The target is a bacterial cytochrome c.

Target sequence: MKSAKLKSLKLQSVKSFGLIALTALALTACGDKAPAGASSATSPDVKARQDLMQDWRAANDILKGMMENPANFDAATFKEQAEFISGSTVQMWTHFNDANAKGDSQDAVWSDAAGFQTKKDEFDAATQNLVAVAATAQSADDVHTAFGAMAENCGSCHKVYKK

Starting antibody Fv, numbered sequentially along each chain: VH: QVQLVQSGAEVKKPGSSVKVSCKASGYTGRYYAIHWVRQAPGQGLEWMGIIYIDLGLPYYNQRFKGRVTITADESTSTAYMELSSLRSEDTAVYYCARKDGPDSGLAYWGQGTLVTVSS VL: DIVMTQTPLSLSVTPGQPASISCRSSQSLDDDFWGTDLHWYLQKPGQSPQLLIYKVSDRASGVPDRFSGSGSGTDFTLKISRVEAEDVGVYYCMQGKPTSSTFGQGTKLEIK

In silico complex, binder last:
């Protein structure tokens, strides 16, 4: 048996990258000249998106591991990771406000803002539903459909908006 | 700079257990995990399991059928791998390793710990 | 478990000649969202393994550009455009699912 129970009630700290990125977004919202950002590798928004996406990857891998091996299902861990993903979506979306900070994103993120907004809303709804289902889940079967829906929304967004 | 430092070599009798430590230094962040990989003499690499040190959450290769227990002490950034009911076939170098980030491969490896199981 | 099969299991190469190592998985490693977690390692004699290529084709820090990776689905290839004496050792592919990784059997590369 894993010692995850001792750690499963521990809240995961969210890295302070989001606070730094929000500050950078406010500065770029002041109407800078066209492409003031010379290097996309140093953009605060690009770094914040990449760091949070890496954390989302790790959280998703933990959840997926419970789906692939249901005997390892731990309701508290599942709920905690689902809540982290859902609770950090607002922070993620703030890092897409600057069209000059593209990183690995397709131009369509900004040139088709309505389409991108639809994908954000679909993902947000899928993560909120996953949290709701996780709140009372006792087994991998209880969360399987909601987890699959979130994973599908991840894939469909990346197919269109990631290089 | 990330470094992984493992405990020293051990000689064990069949039926006993061994606990190898791996201290990770130079890393900060969420979801930091240590993988355990072993290599018997003249053989390839065999993945044994992983622990997320910050969560205390392990996953195991089913081939060990509950003989392996992976734990962590977050306060010292140290992972432990314990293998019980040792057999001569468990003679191997045991490595800890970790990724540079969730999307990378195993970029950082410990020096290895030789465990010899003999009567 | 995903089985990783490497071919050849050994090869002997004249310095300056190319080398190619194949890795096949028992299941597709394609992943629309996270990418393909197929990695390559070199273990030089007497050393710990070192990462060469991650995510099919990305070179790890300090790895010369004569090493390249390619592939998709179940079939992956590591190429060395011109083998050098320092390239001797055993090469491993790995499918790197974080909670259930597996290695190939290894390919021993020798200089002849």
């Amino acid at each position: 048996m894993k010692s995850a129970k001792l750690k499963s009630l521990k809240l995961q700290s969210v890295k302070s990258f989001g606070l730094i990125a929000l500050t950078a977004l406010a500065l770029t919202a002041c109407g800078d000249k066209a492409p003031a950002g010379a290097s996309s590798a140093t953009s605060p928004d690009v770094k914040a998106r990449q760091d949070l996406m890496q954390d989302w990857r790790a959280a998703n891998d933990i959840l997926k591991g419970m789906m692939e091996n249901p005997a390892n299902f731990d309701a508290a861990t599942f709920k905690e990771q689902a809540e982290f993903i859902s609770g950090s979506t607002v922070q993620m979306w703030t890092h897409f406000n600057d069209a000059n900070a593209k990183g690995d994103s397709q131009d369509a993120v900004w040139s088709d803002a309505a389409g991108f907004q639809t994908k954000k809303d679909e993902f947000d709804a899928a993560t909120q539903n996953l949290v709701a289902v996780a709140a009372t889940a006792q087994s991998a079967d209880d969360v399987h459909t909601a987890f699959g829906a979130m994973a599908e929304n991840c894939g469909s967004c990346h197919k269109v908006y990631k290089k | 700079q990330v470094q992984l430092v493992q405990s020293g070599a051990e000689v064990k009798k069949p039926g006993s257990s061994v606990k190898v430590s791996c201290k990770a230094s130079g890393y900060t962040g969420r979801y930091y995990a240590i993988h355990w990989v072993r290599q018997a003499p003249g053989q390839g690499l065999e993945w044994m399991g992983i622990i997320y040190i910050d969560l205390g959450l392990p996953y195991y290769n089913q081939r060990f059928k509950g003989r392996v227990t992976i734990t962590a002490d977050e306060s010292t950034s140290t992972a432990y791998m314990e293998l019980s009911s040792l057999r001569s076939e468990d003679t191997a170098v045991y490595y800890c390793a970790r990724k540079d980030g969730p999307d990378s491969g195993l970029a950082y490896w410990g020096q290895g710990t030789l465990v010899t199981v003999s009567s | 478990d995903i089985v990783m099969t490497q071919t050849p299991l050994s090869l002997s190469v004249t310095p300056g000649q190319p080398a190619s190592i194949s890795c096949r998985s028992s299941q597709s490693l394609d992943d629309d969202f996270w990418g393909t977690d197929l990695h390559w390692y070199l273990q030089k004699p007497g050393q710990s393994p070192q990462l060469l290529i991650y995510k099919v084709s990305d070179r790890a820090s300090g790895v010369p550009d004569r090493f390249s990776g390619s592939g998709s689905g179940t079939d992956f290839t590591l190429k060395i455009s011109r083998v050098e004496a320092e390239d001797v050792g055993v090469y491993y592919c790995m499918q790197g699912k974080p909670t259930s990784s597996t290695f190939g059997q290894g390919t021993k590369l020798e200089i002849k």

All structures and outcomes described here are computed predictions, not measurements.

The first design makes the replacement VL Asp37→Gln in CDR-L1 and is far inferior by the score to its parent, the starting Fv. The aspartate forms a salt bridge with target Arg57. Glutamine can still make hydrogen bonds but has no charge, and the variant cannot be placed reliably on the target. This suggests that the charge pair helps to anchor the complex. The parent stays until a design surpasses it.

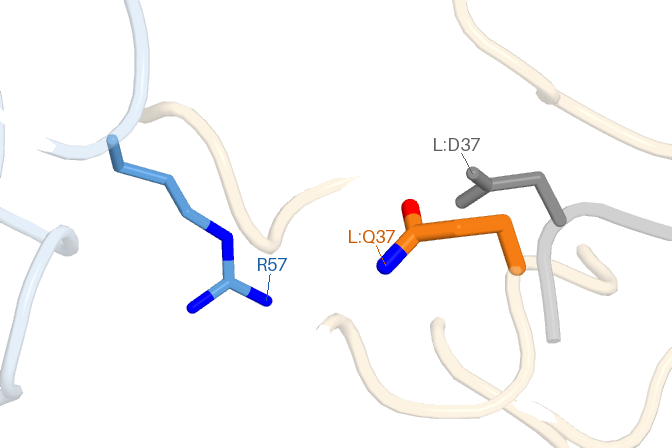
VL Asp37→Gln beside target Arg57, with the old side chain gray, the new one orange and the target blue. In every panel, a dashed line is a polar contact in that particular model; the text counts only contacts that most of the models share.

VH Gly101→Asn, in CDR-H3, is superior by the score. Glycine makes no lasting contact, whereas asparagine rests against target Gln54, so the gain plausibly comes from a small polar side chain filling unused space. The pose also shifts: VH Arg30 reaches target Ala58 and hydrogen-bonds to target Gln81, while VH Tyr59 loses its hydrogen bond to the backbone of target Ile62. This design becomes the parent.

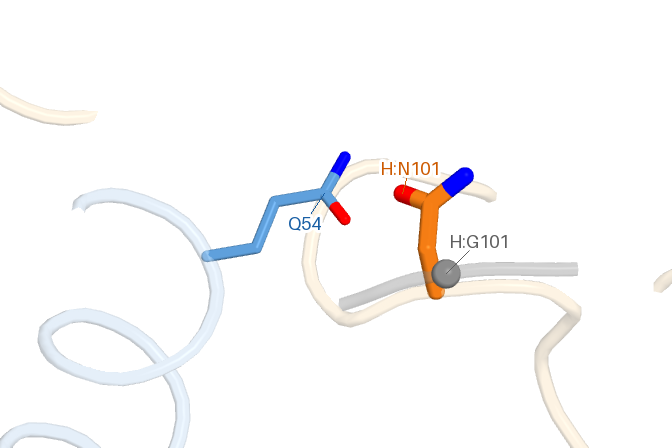
VH Gly101→Asn with target Gln54.

With VH Tyr59→Lys in CDR-H2, the design is greatly inferior by the score. In the parent, the tyrosine lies against target Gly65, Asn69 and Asn72 and hydrogen-bonds to the backbone of target Met66. The lysine variant has no dependable pose. A flexible, charged chain is probably a poor substitute for a flat ring over the exposed backbone around a glycine.

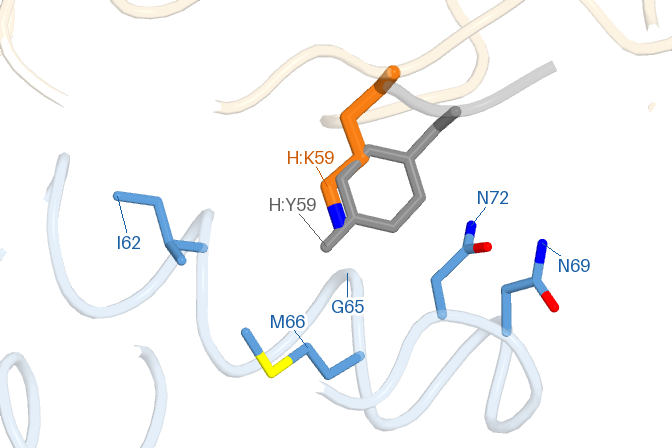
VH Tyr59→Lys among target Ile62, Gly65, Met66, Asn69 and Asn72.

Pairing VH Tyr31→Ile in CDR-H1 with VH Pro58→Ala in CDR-H2 gives a design superior by the score. Isoleucine touches target Ala58 as the tyrosine does, and the backbone at VH position 58 keeps its hydrogen bond to target Asn72. A shift in pose costs the hydrogen bonds from VH Tyr59 to target Met66 and from VL Phe33 to target His158, along with a salt bridge between VL Asp32 and target Lys159. These contacts do not explain the gain, and neither replacement can be credited alone. Both pass into the new parent.

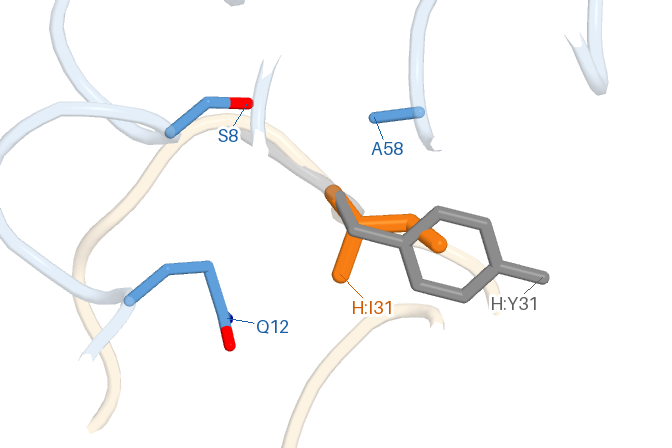
VH Tyr31→Ile near target Ser8, Gln12 and Ala58, with the old binder laid onto the new pose.

VH Pro102→Ser together with VL Tyr54→Pro proves far inferior by the score. The CDR-H3 proline sits against target Gln54, Arg57 and Ala58, whereas serine only grazes the first two. The binder shifts, gaining some contacts elsewhere but losing those of CDR-H2 with target Gly65, Asn72 and Thr77. VL position 54 is in the framework and has no stable contact in either form, though proline could distort the backbone there. Either replacement may be responsible.

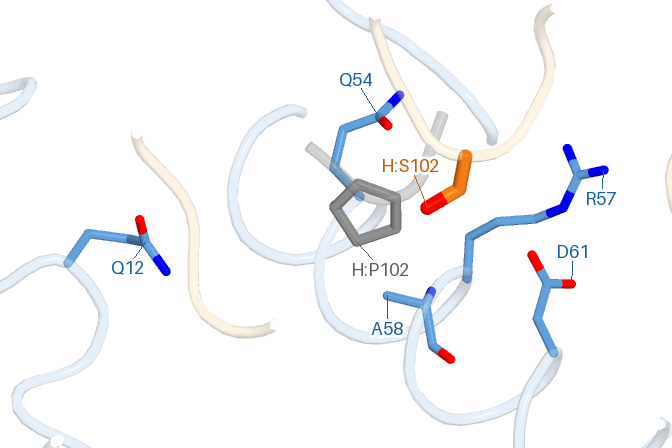
VH Pro102→Ser with target Gln54, Arg57, Ala58 and Asp61.

The neighbouring CDR-H3 replacements VH Asp103→Pro and VH Ser104→Tyr are, by the score, much inferior to the parent. Proline removes the aspartate's salt bridge with target Arg57 and offers no contact in return. Tyrosine reaches target Gln54, which serine does not, but the binder takes a different pose. The lost charge pair is a likely cause, although a stiffer or more crowded loop could also contribute.

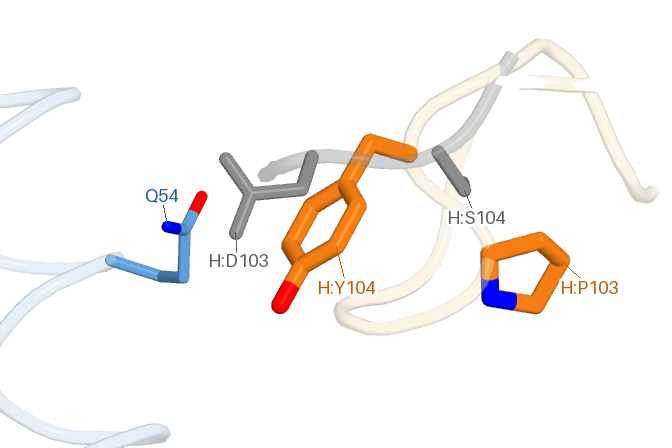
VH Asp103→Pro and VH Ser104→Tyr near target Gln54, with the old binder superposed on the new pose.

In CDR-H1, VH Arg30→Lys with VH Tyr32→Met is inferior by the score. Arginine lies against target Asp55 and Phe84 and hydrogen-bonds to target Gln81. In a shifted pose, lysine instead touches target Lys10 and forms a salt bridge with target Asp55, while methionine loses the tyrosine's faint contact with target Lys7. Keeping the positive charge does not preserve the arginine's contacts, but this pair cannot show how the cost is shared.

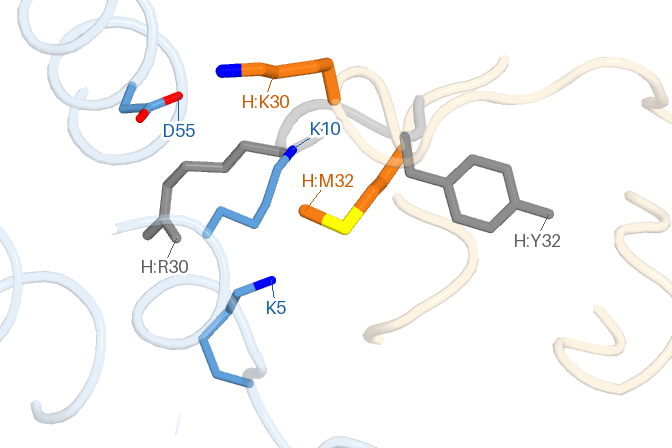
VH Arg30→Lys and VH Tyr32→Met with target Lys5, Lys10 and Asp55, the old binder overlaid on the new pose.

A design carrying VH Lys99→Leu and VH Asp100→Arg in CDR-H3 is inferior by a wide margin of score. Leucine removes a positive charge close to target Arg57, which might be expected to help, but arginine adds one next door at the expense of an acid. Neither new residue holds a contact with the target, and the pose is different. Altered loop shape or charge balance may be the reason.

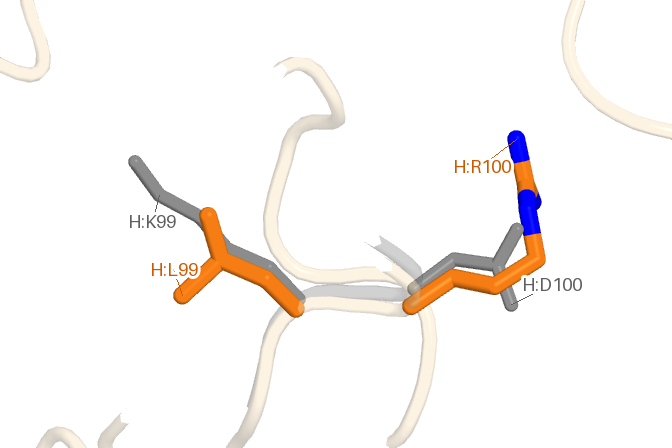
VH Lys99→Leu and VH Asp100→Arg, with the old binder laid onto the new pose and no target residue near enough to draw.

VH Arg98→Gly, at the base of CDR-H3, is inferior by the score. Neither residue engages the target steadily, so direct contacts offer no explanation. The binder nevertheless docks differently, perhaps because the arginine supports the loop in a way that flexible glycine cannot.

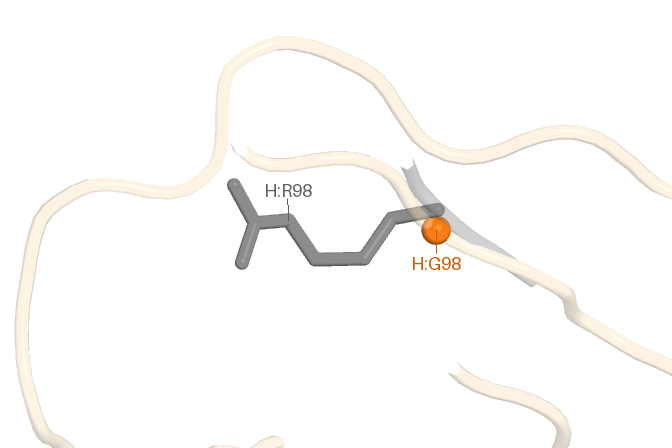
VH Arg98→Gly, with the old binder superposed on the new pose and no target residue in drawing range.

Combining VH Asn101→Tyr with VL Lys55→Gly in CDR-L2 leaves the design far inferior by the score. Tyrosine keeps the contact with target Gln54 and adds target Thr28, and glycine removes a like charge near target Arg57. Both look favourable locally, yet the pose shifts, VH Asp103 loses its salt bridge with target Arg57, and CDR-H2 lets go of target Asn72 and Thr77. The ring may be too bulky here, though its effect is not isolated.

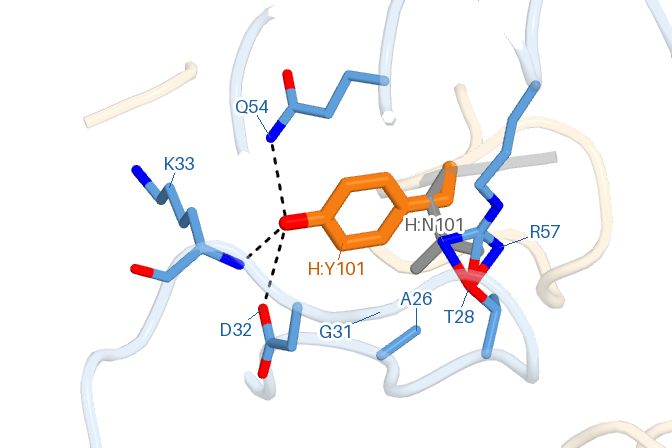
VH Asn101→Tyr near target Thr28, Gln54 and Arg57, with the old binder overlaid on the new pose.

By the score, VH Gly29→Ser in CDR-H1 is inferior to the parent. Glycine brushes target Lys7 and Leu11, while serine, in a shifted pose, keeps no regular contact. So little contact is lost that the cause may lie in the loop itself, where glycine allows backbone angles that serine disfavours.

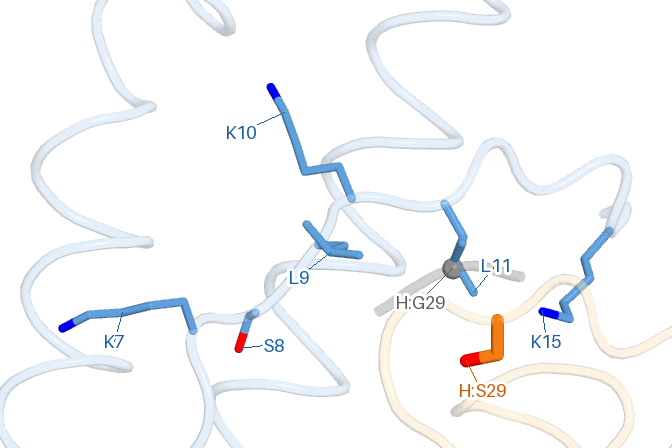
VH Gly29→Ser beside target residues Lys7 through Leu11 and Lys15.

VH Arg30→Gln with VL Lys97→Arg in CDR-L3 is greatly inferior by the score. In the parent, the arginine meets target Asp55, Gln81 and Phe84, and the lysine forms a salt bridge with target Glu68. Glutamine is shorter and neutral, while the VL replacement keeps the charge but reshapes the group bearing it. No trustworthy pose emerges, so the new contacts and the share of each replacement remain unknown.

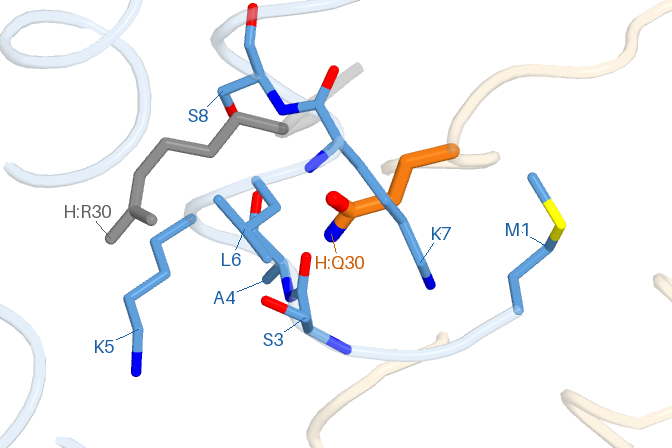
VH Arg30→Gln near target Met1 and Ser3 through Ser8, with the variant laid onto the parent's pose.

On its own, VH Arg30→Asn is far inferior by the score. The short amide only skims target Leu11, Asp51, Gln54 and Asp55, giving up the arginine's hold on target Gln81 and Phe84. As the binder shifts, VH Leu55 leaves target Thr77 and VH Pro102 leaves target Ala58. The arginine's reach and charge may thus help to seat the neighbouring loops too.

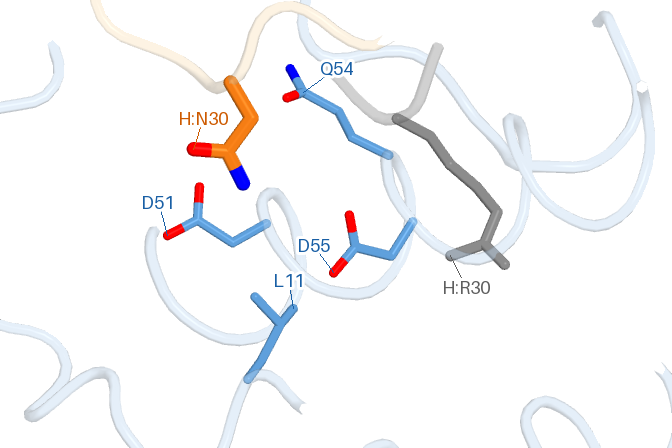
VH Arg30→Asn with target Leu11, Asp51, Gln54 and Asp55, the old binder laid onto the new pose.

The single replacement VH Arg30→Lys is inferior by the score. Lysine makes only glancing contact with target Leu9 and Gln12, and hydrogen bonds gained elsewhere, to target Met66, Glu68 and His158, do not compensate. The loss is smaller than with asparagine, which suggests that a long cation does part of the job. The rest probably needs arginine's flat guanidinium group, which can both lie against a ring and donate hydrogen bonds.

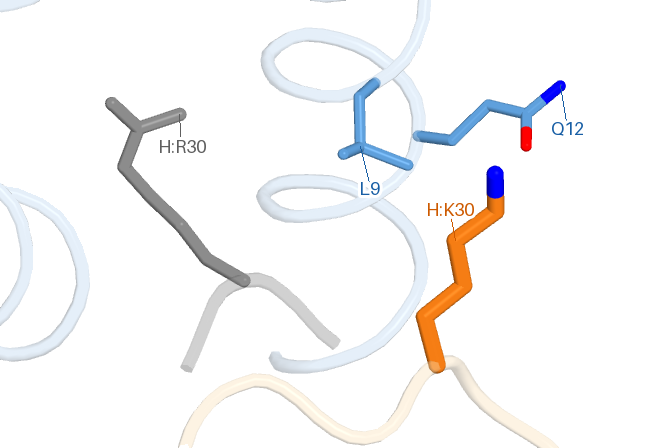
VH Arg30→Lys near target Leu9 and Gln12, with the old binder superposed on the new pose.

When VH Tyr59→Phe accompanies VH Arg98→Leu, the design is inferior by the score. The pose is different, and the ring, now without its hydroxyl, rests on target Ile62 instead of target Gly65, Asn69 and Asn72. VH position 98 still has no stable contact. Since glycine there also scores lower and alters the pose, the missing hydroxyl cannot be assumed to be the cause.

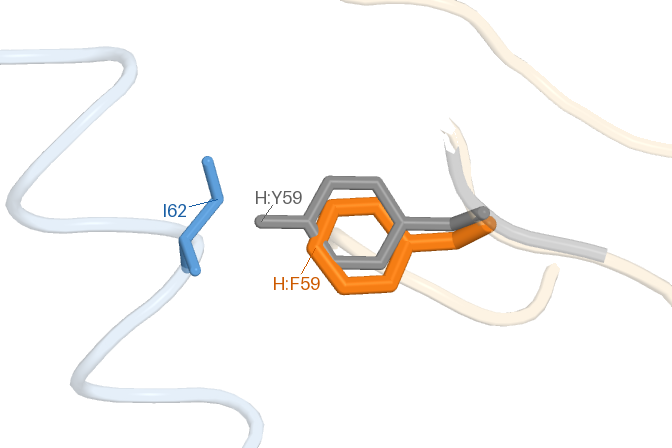
VH Tyr59→Phe with target Ile62, the old binder overlaid on the new pose.

VL Phe33→Ile, in CDR-L1, gives a design superior by the score. Phenylalanine lies against target Cys154, Gly155 and His158. With a shift in pose, isoleucine keeps the first two contacts, adds target Ala151 and hydrogen-bonds through its backbone to target His158. The smaller, branched side chain appears to fit this helical surface more closely and let the backbone approach. It joins the parent.

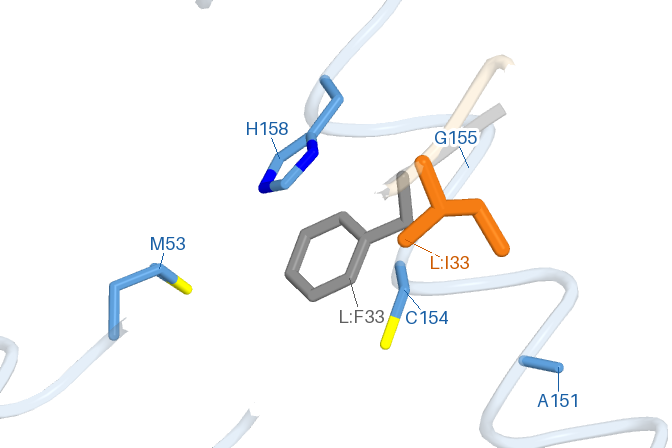
VL Phe33→Ile among target Met53, Ala151, Cys154, Gly155 and His158.

VL Asp37→Trp is far inferior to that parent by the score. A bulky, neutral indole cannot reproduce the salt bridge with target Arg57, and the variant has no reliable placement. Glutamine and tryptophan differ greatly in size yet fare alike, pointing to the lost negative charge as the common cause.

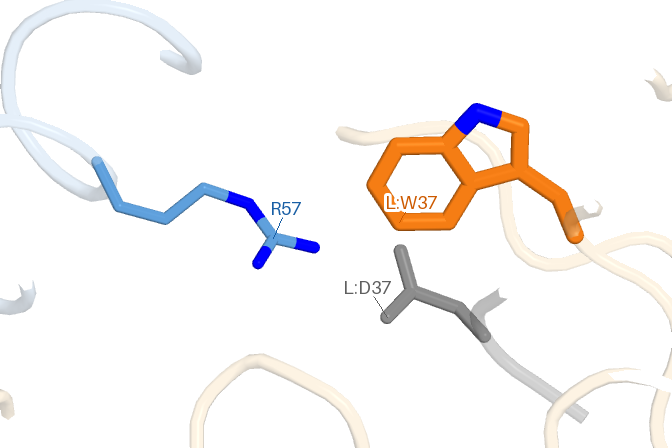
VL Asp37→Trp beside target Arg57.

The best design overall carries VH Tyr31→Ile, VH Pro58→Ala, VH Gly101→Asn and VL Phe33→Ile. It is far superior to the starting Fv by the score, and its interface is predicted with confidence.

Final sequence: VH: QVQLVQSGAEVKKPGSSVKVSCKASGYTGRIYAIHWVRQAPGQGLEWMGIIYIDLGLAYYNQRFKGRVTITADESTSTAYMELSSLRSEDTAVYYCARKDNPDSGLAYWGQGTLVTVSS VL: DIVMTQTPLSLSVTPGQPASISCRSSQSLDDDIWGTDLHWYLQKPGQSPQLLIYKVSDRASGVPDRFSGSGSGTDFTLKISRVEAEDVGVYYCMQGKPTSSTFGQGTKLEIK

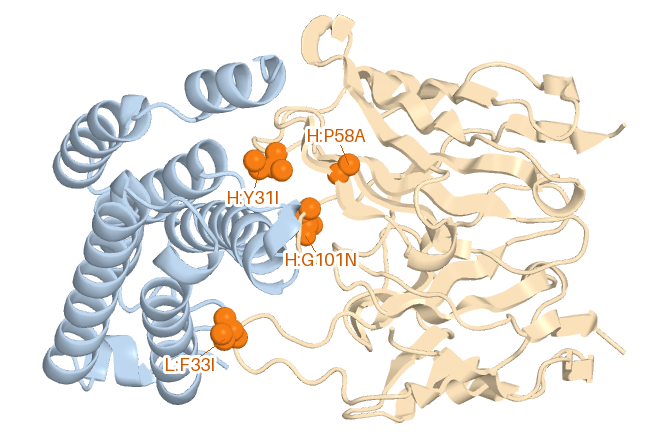
The whole final complex, with the target pale blue, the binder pale orange and side chains that differ from the start as orange spheres.

Against this target, the predictions favor a binder organised around target Arg57, with acids at VL 37 and VH 103 to pair with its charge and VH Pro102 and VL Trp34 packed alongside. The evidence is most direct for VL Asp37, since the two VH residues change only in paired replacements and the tryptophan is untested. Around this centre, they favor arginine at VH 30 for target Asp55, Gln81 and Phe84, tyrosine at VH 59 over target Gly65, a small amide at VH 101 beside target Gln54, and a branched aliphatic residue at VL 33 against the helix from target Ala151 to His158. VH Ile31, Tyr52 and Leu55 supply hydrophobic cover for target Ile62, and VL Lys97 pairs with target Glu68. VH Ile31 and VH Ala58 are supported only as a pair.

The predictions disfavor removing the acids that face target Arg57, substituting lysine or an amide for VH Arg30, and exchanging the ring of VH Tyr59 for a charged chain. They also argue for keeping VH Gly29 and VH Arg98, which make little or no contact but may hold the loops in shape.